The surface our binder covers is a long, largely hydrophobic face formed by the helices of FlgN from Methylocapsa palsarum, dotted with polar and charged side chains.

Here is the target: MWNDRDTEANAAQGELRIILNAFINSVERLEEVLEHETILLKQHKPIALYDFNHKKSHGLLEFSRAMIALRALDPAAADSTANAPLIRLRSKLNENLTILQTHLEAVGAVAASIARAIQEHDSDGTYSQSINTNGRQR

And here is our starting binder, 72 residues with two helices: MDIKEAKKLAKLLAKRILFVYEVFEFLDNFGGGGEKKSDKKKVKRIEKKVRKLLKAADKAFDVYIDLDDDDD

Predicted complex (target, then binder):
Amino acid sequence: MWNDRDTEANAAQGELRIILNAFINSVERLEEVLEHETILLKQHKPIALYDFNHKKSHGLLEFSRAMIALRALDPAAADSTANAPLIRLRSKLNENLTILQTHLEAVGAVAASIARAIQEHDSDGTYSQSINTNGRQR
Amino acid sequence: MDIKEAKKLAKLLAKRILFVYEVFEFLDNFGGGGEKKSDKKKVKRIEKKVRKLLKAADKAFDVYIDLDDDDD
């Protein structure tokens, strides 16, 4: 029942388990931030992100530190245990990125529409025959 | 939505996209679930696109103000 090699392996497994748990916790914190942003964007409340963005996210720092510690201990240890949390995080990153890009493209279209309207006013000497009012009707 | 609100929103959205970019970079360094590919190139391409959209929004805002002054 007494094995010096087993004792050393158990101590290394215990350290690895602590580091893996810290890593998984850091991933879950990043997921919460991404989920909150995605919800706000789906509710068409992107201005609310300004107040949320003021608070620096320590989750990225914690994730970076946990990743470095895991690599230093055992690069293969993340194989089956950390893969599922990382796949889930990537999925939420893609969802968040997609809706952010959609909103940014919409803002770009508004900016382009404003620029085009300004060009049409500059070309009033070119003549627009239909609308002759000061109103902003199309 | 007016041009001032569009500019503020574009900056806010760009900051959030850059945050996602940073997380993707750390995921690429971890290597889980995939090979070390050019996912960094894909994320860099998105960053360039976001910066271009921000510049376009700023330019449109500046042009709009200039035309109002000239129409005086």
């Amino acid at each position: 029942m007494w094995n010096d090699r087993d004792t050393e392996a158990n101590a290394a497994q215990g350290e690895l388990r602590i580091i893996l748990n810290a890593f998984i916790n850091s991933v879950e914190r990043l997921e919460e931030v991404l989920e909150h942003e995605t919800i706000l964007l789906k509710q068409h409340k992107p201005i609310a992100l300004y107040d949320f963005n003021h608070k620096k996210s320590h989750g990225l720092l914690e994730f970076s530190r946990a990743m470095i510690a895991l690599r230093a201990l055992d690069p293969a240890a993340a194989d089956s245990t950390a893969n599922a949390p990382l796949i889930r995080l990537r999925s939420k990153l893609n969802e968040n990125l997609t809706i952010l890009q959609t909103h940014l493209e919409a803002v770009g279209a508004v900016a382009a529409s404003i620029a085009r309207a300004i060009q049409e006013h500059d070309s009033d000497g070119t003549y627009s025959q239909s609308i002759n009012t000061n109103g902003r009707q199309r | 939505m007016d041009i001032k609100e569009a500019k503020k929103l574009a900056k806010l959205l760009a900051k959030r996209i850059l945050f996602v970019y940073e997380v993707f970079e750390f995921l690429d360094n971890f290597g889980g679930g995939g090979e070390k590919k050019s996912d960094k190139k894909k994320v860099k391409r998105i960053e360039k696109k976001v910066r271009k959209l921000l510049k376009a929004a700023d330019k449109a805002f500046d042009v709009y103000i200039d035309l109002d002054d000239d129409d005086d």

Nobody has measured binding here; every structure and outcome is a computer prediction. Each round mutates the best binder so far, which we call the reference.

Swap in R16->K, E22->W and F26->L, and the binder is predicted to bind much like the reference. The lysine preserves arginine's salt bridge to target E37 but sits near the like-charged K56. The tryptophan and leucine both lose contact with target L60. We keep the starting design.

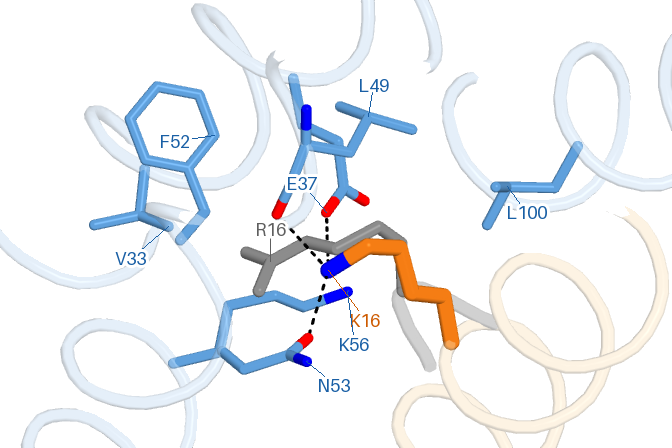
R16->K near target E37, L49 and K56, with the old side chain gray, the new one orange and target residues blue. Each close-up shows one of several predicted models, with close polar atoms joined by dashes; the text goes by what most predictions agree on, which may be fewer bonds.

As for R16->Y, E22->D and V23->W, predicted binding is worse. Tyrosine cannot form the salt bridge to target E37, and tryptophan may crowd target L30 and L93, where valine fits. With no reliable placement for this variant, these are guesses.

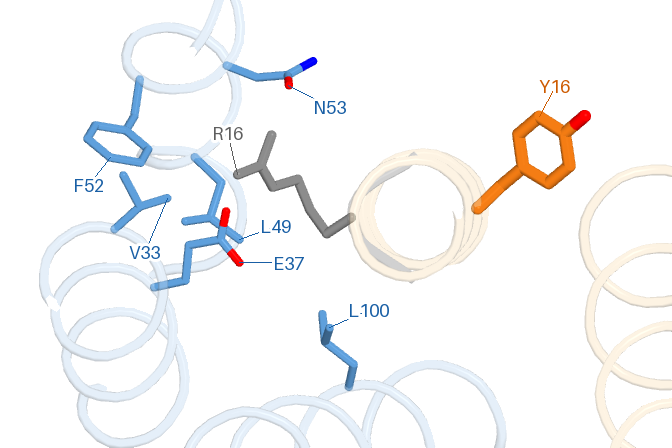
R16->Y laid onto the earlier pose, near target E37, N53 and L100.

If we make A6->Y, the binder is expected to bind more strongly. Alanine only grazes target V107, whereas the tyrosine ring reaches V110, probably covering more hydrophobic surface. This mutation comes alone, so it earns the credit and enters the reference.

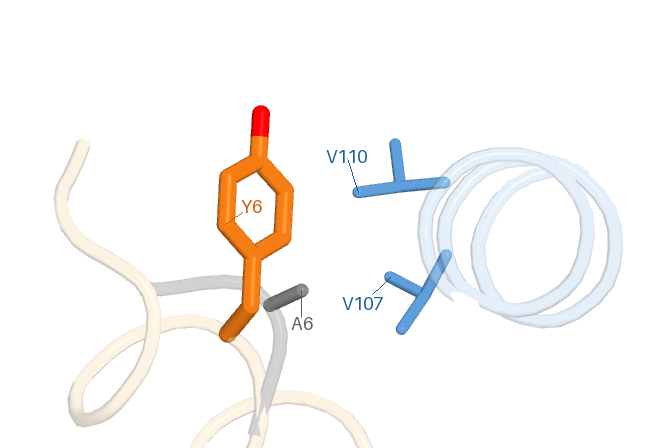
A6->Y beside target V107 and V110.

Swap in D28->N, D39->P, K49->A and A57->S, and we get a weaker predicted binder. At binder position 28, a salt bridge to target R90 becomes a neutral hydrogen bond, a plausible cost. The proline may also disturb the second helix. The other two positions have little contact to lose.

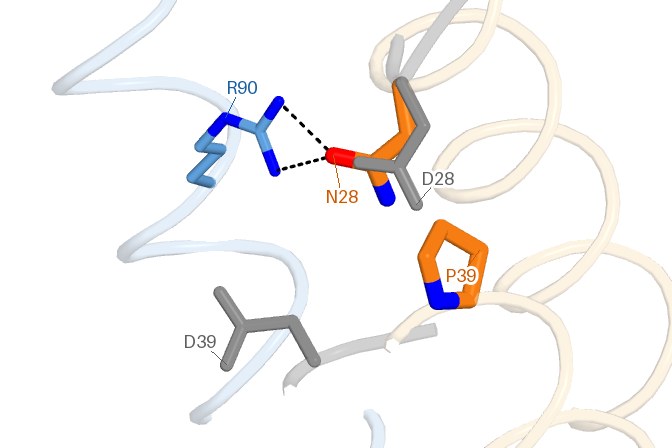
D28->N and D39->P around target R90.

As for E5->K, F19->I and I46->F, the modelled binding is worse. Binder position 19 gives up target L30 and picks up S57, while position 46 leaves target L97 and Q101 for L104. Position 5 has no steady contact either way. We cannot separate these effects.

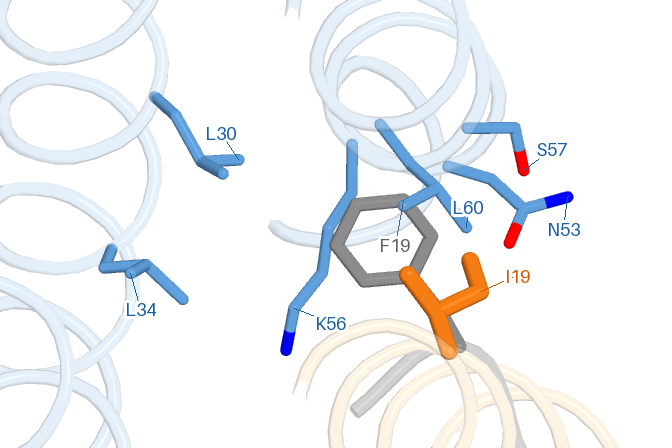
F19->I among target L30, K56, S57 and L60.

If we introduce M1->W, N29->E, F30->M and F61->M, the binder should bind less strongly, the model says. Methionine 30 trades target A78 and L86 for I68, while methionine 61 loses the phenylalanine's hold on target A111 and I114. Binder positions 1 and 29 stay clear of the target.

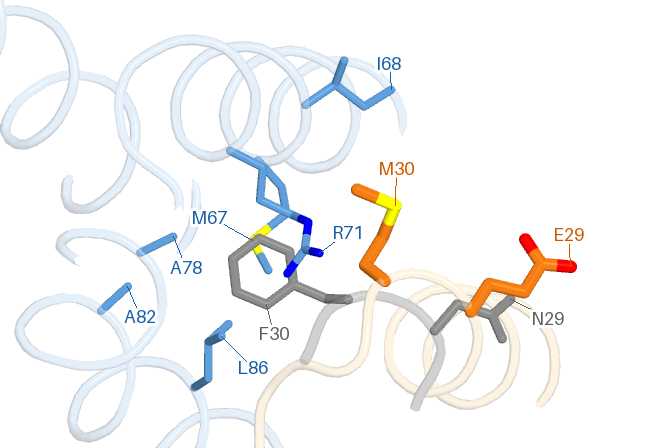
F30->M and N29->E near target M67, I68, R71 and L86.

Swap in L12->F, F19->L, F26->Y and F61->M, and predicted binding weakens. All four original side chains touch the target, and the tyrosine may push a hydroxyl into the greasy patch of target F63, M67 and I68. The complex is too uncertain to confirm that.

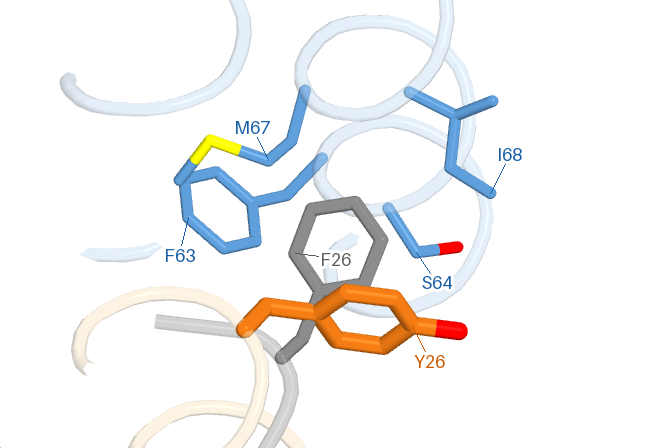
F26->Y beside target F63, S64, M67 and I68.

As for E22->Y alone, the binder is computed to bind worse. Glutamate just brushes target L60, and tyrosine finds no lasting partner. Elsewhere, binder F26 loses target I68, and binder R16 stops packing against target E37. The local contacts do not explain the decline.

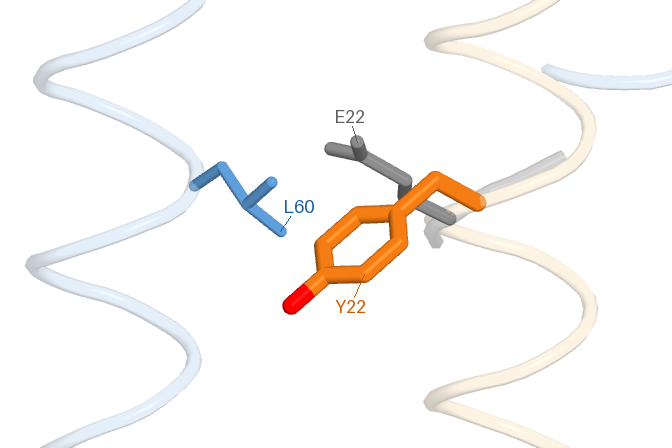
E22->Y next to target L60.

If we apply L13->P, F61->Y and Y64->Q, the binder is predicted to bind far less strongly. Binder L13 normally rests on target H103 and L104, and a proline there probably disrupts the first helix. The other mutations alter rings that cover target I114. No trustworthy pose emerges, so the cause stays open.

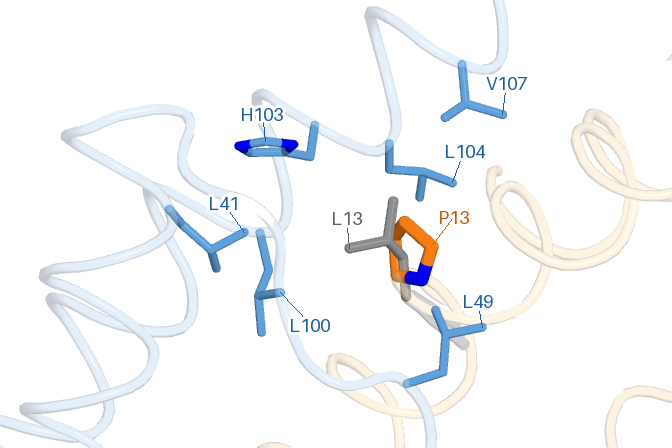
L13->P near target L100, H103 and L104.

Swap in L12->Q, R16->S and F19->I, and we have a stronger predicted binder. Glutamine keeps leucine's contacts with target L49 and Y50 and adds hydrogen bonding to N53. Serine hydrogen-bonds to target E37, N53 and K56, and removes a positive charge from beside that lysine. Isoleucine settles against target N53 and K56.

Neutral polar groups seem to suit this patch. F19->I also appears in an earlier losing set, so we cannot credit it individually. All three join the reference.

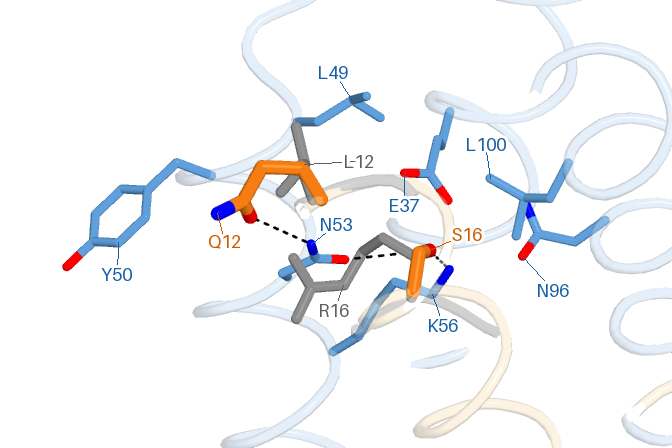
R16->S and L12->Q among target E37, Y50, N53 and K56.

As for V23->L, F24->L and L27->I, predicted binding improves. The longer side chain at binder position 23 adds target L30 and F63 to its contacts with L60 and L93, apparently filling this hydrophobic groove better. Leucine 24 retains target L93, and isoleucine 27 keeps F63 while exchanging L86 and R90 for L89. We carry all three forward.

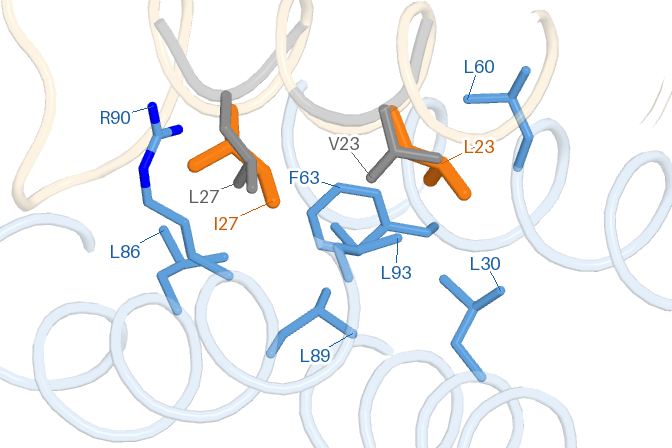
L27->I and V23->L among target L30, F63, L89 and L93.

If we make I19->R, E22->G and G32->A, we expect weaker binding. Arginine gains a hydrogen bond to target S57 but brings positive charge toward K56. Glycine loses target L60 and may loosen the helix, while alanine loses a marginal loop contact.

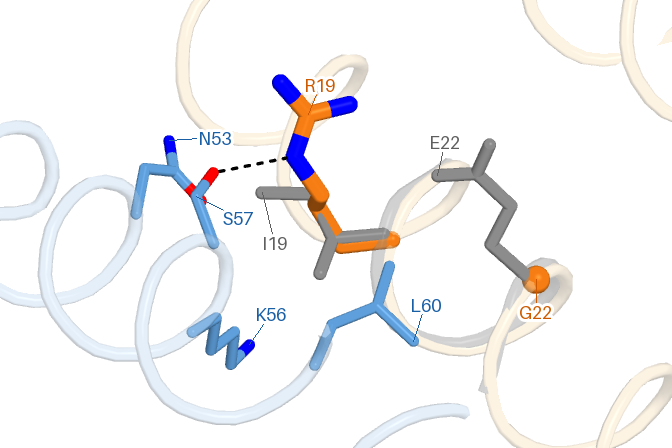
I19->R and E22->G near target K56, S57 and L60.

Swap in L13->M, L23->S, L24->E and D28->A, and the predicted binder is far weaker. Polar side chains replace the leucines on target L93, the charge pairing with target R90 is removed, and the side chain on target H103 and L104 changes shape. Lost hydrophobic packing is a likely cause, though the model cannot place this variant reliably.

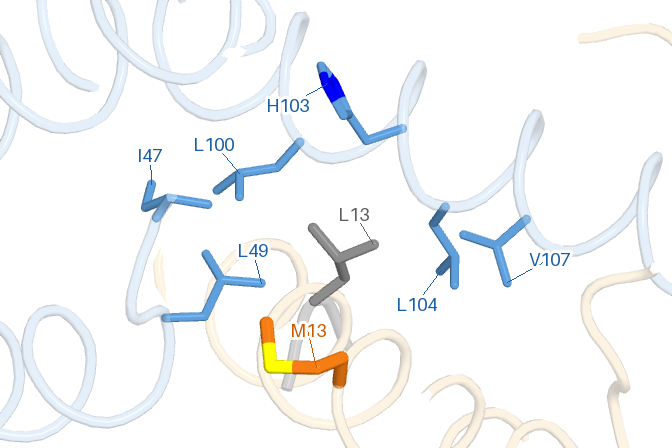
L13->M laid onto the earlier pose, near target L49, H103 and L104.

As for F30->M by itself, computed binding is about the same. Methionine keeps the backbone hydrogen bond to target R71 and lies against M67 and I68. That suggests its companions drove the earlier decline, although the reference has since changed. We keep phenylalanine.

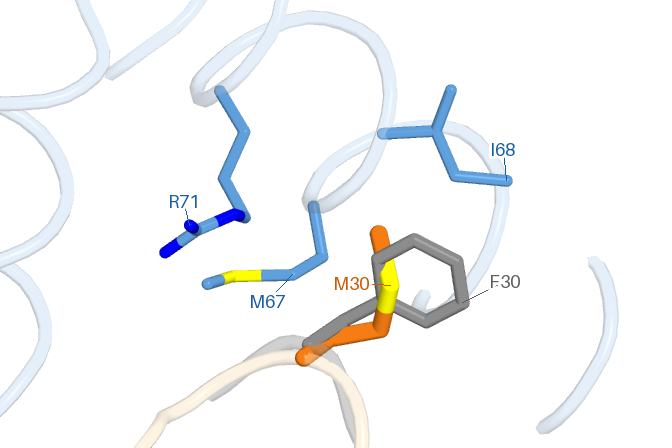
F30->M beside target M67, I68 and R71.

If we introduce Y21->F, L53->I, A57->L and A60->G, the binder is predicted to bind more strongly. The pose shifts, and isoleucine 53 extends its contacts from target L104 to V107, G108 and A111. Leucine 57 now presses on target A111, which glycine 60 releases. Phenylalanine 21 keeps target L97 but loses the hydrogen bond to Q101.

The target's small glycine and alanine probably leave room for the second helix to nestle in. The whole set becomes our reference.

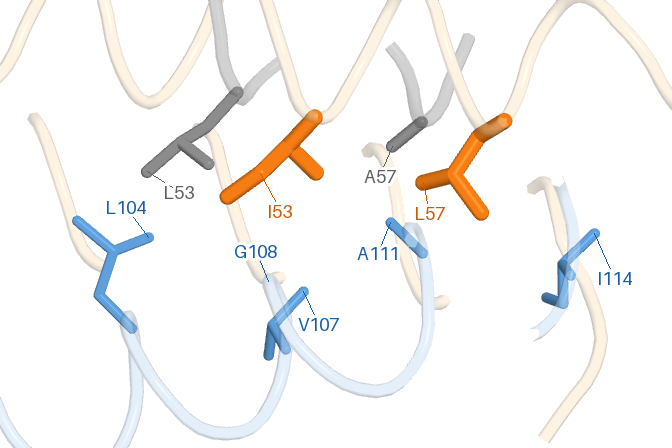
L53->I and A57->L against target L104, V107, G108 and A111, with the old binder laid onto the new pose.

Swap in Y6->P, L23->S and F30->A, and predicted binding is far weaker. Proline only skims target V110. Serine retains target L93 but loses L30, L60 and F63. Alanine keeps target M67 and the backbone bond to R71 but no longer reaches A78, A82 or L86. Packing thins all along the binder, which probably explains the drop.

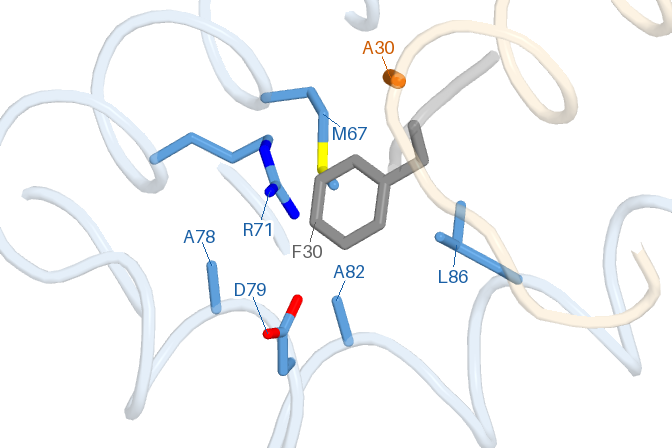
F30->A near target M67, R71, A78 and L86.

Our best design is therefore the reference completed by Y21->F, L53->I, A57->L and A60->G. It has a confidently modelled interface and is predicted to bind far better than the start.

Here is its sequence: MDIKEYKKLAKQLAKSILIVFELLEFIDNFGGGGEKKSDKKKVKRIEKKVRKILKALDKGFDVYIDLDDDDD

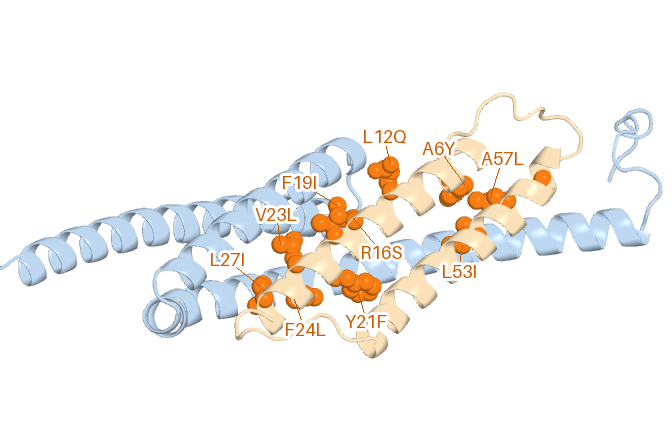
The final complex, with the target pale blue, the binder pale orange and side chains that differ from the start as orange spheres.

So what does this target want? The predictions favor a continuous hydrophobic stripe along the binder's first helix. It runs from tyrosine 6 on target V110, through leucine 13 on H103 and L104, to leucines 23 and 24 and isoleucine 27 around F63 and L93. Binder F26 and a large hydrophobic residue at 30, phenylalanine or methionine, cover the area around target M67. On the second helix, branched side chains at 53 and 57 suit the stretch from target L104 to A111.

The favored designs also put neutral hydrogen-bonding residues at binder positions 12 and 16, facing target N53 and K56, and keep an aspartate at 28 opposite target R90. The predictions argue against helix prolines, polar replacements in the hydrophobic stripe, extra positive charge near target K56, and tyrosine at binder position 22. Most of these lessons come from grouped mutations, so they are firmer for patches than for single residues.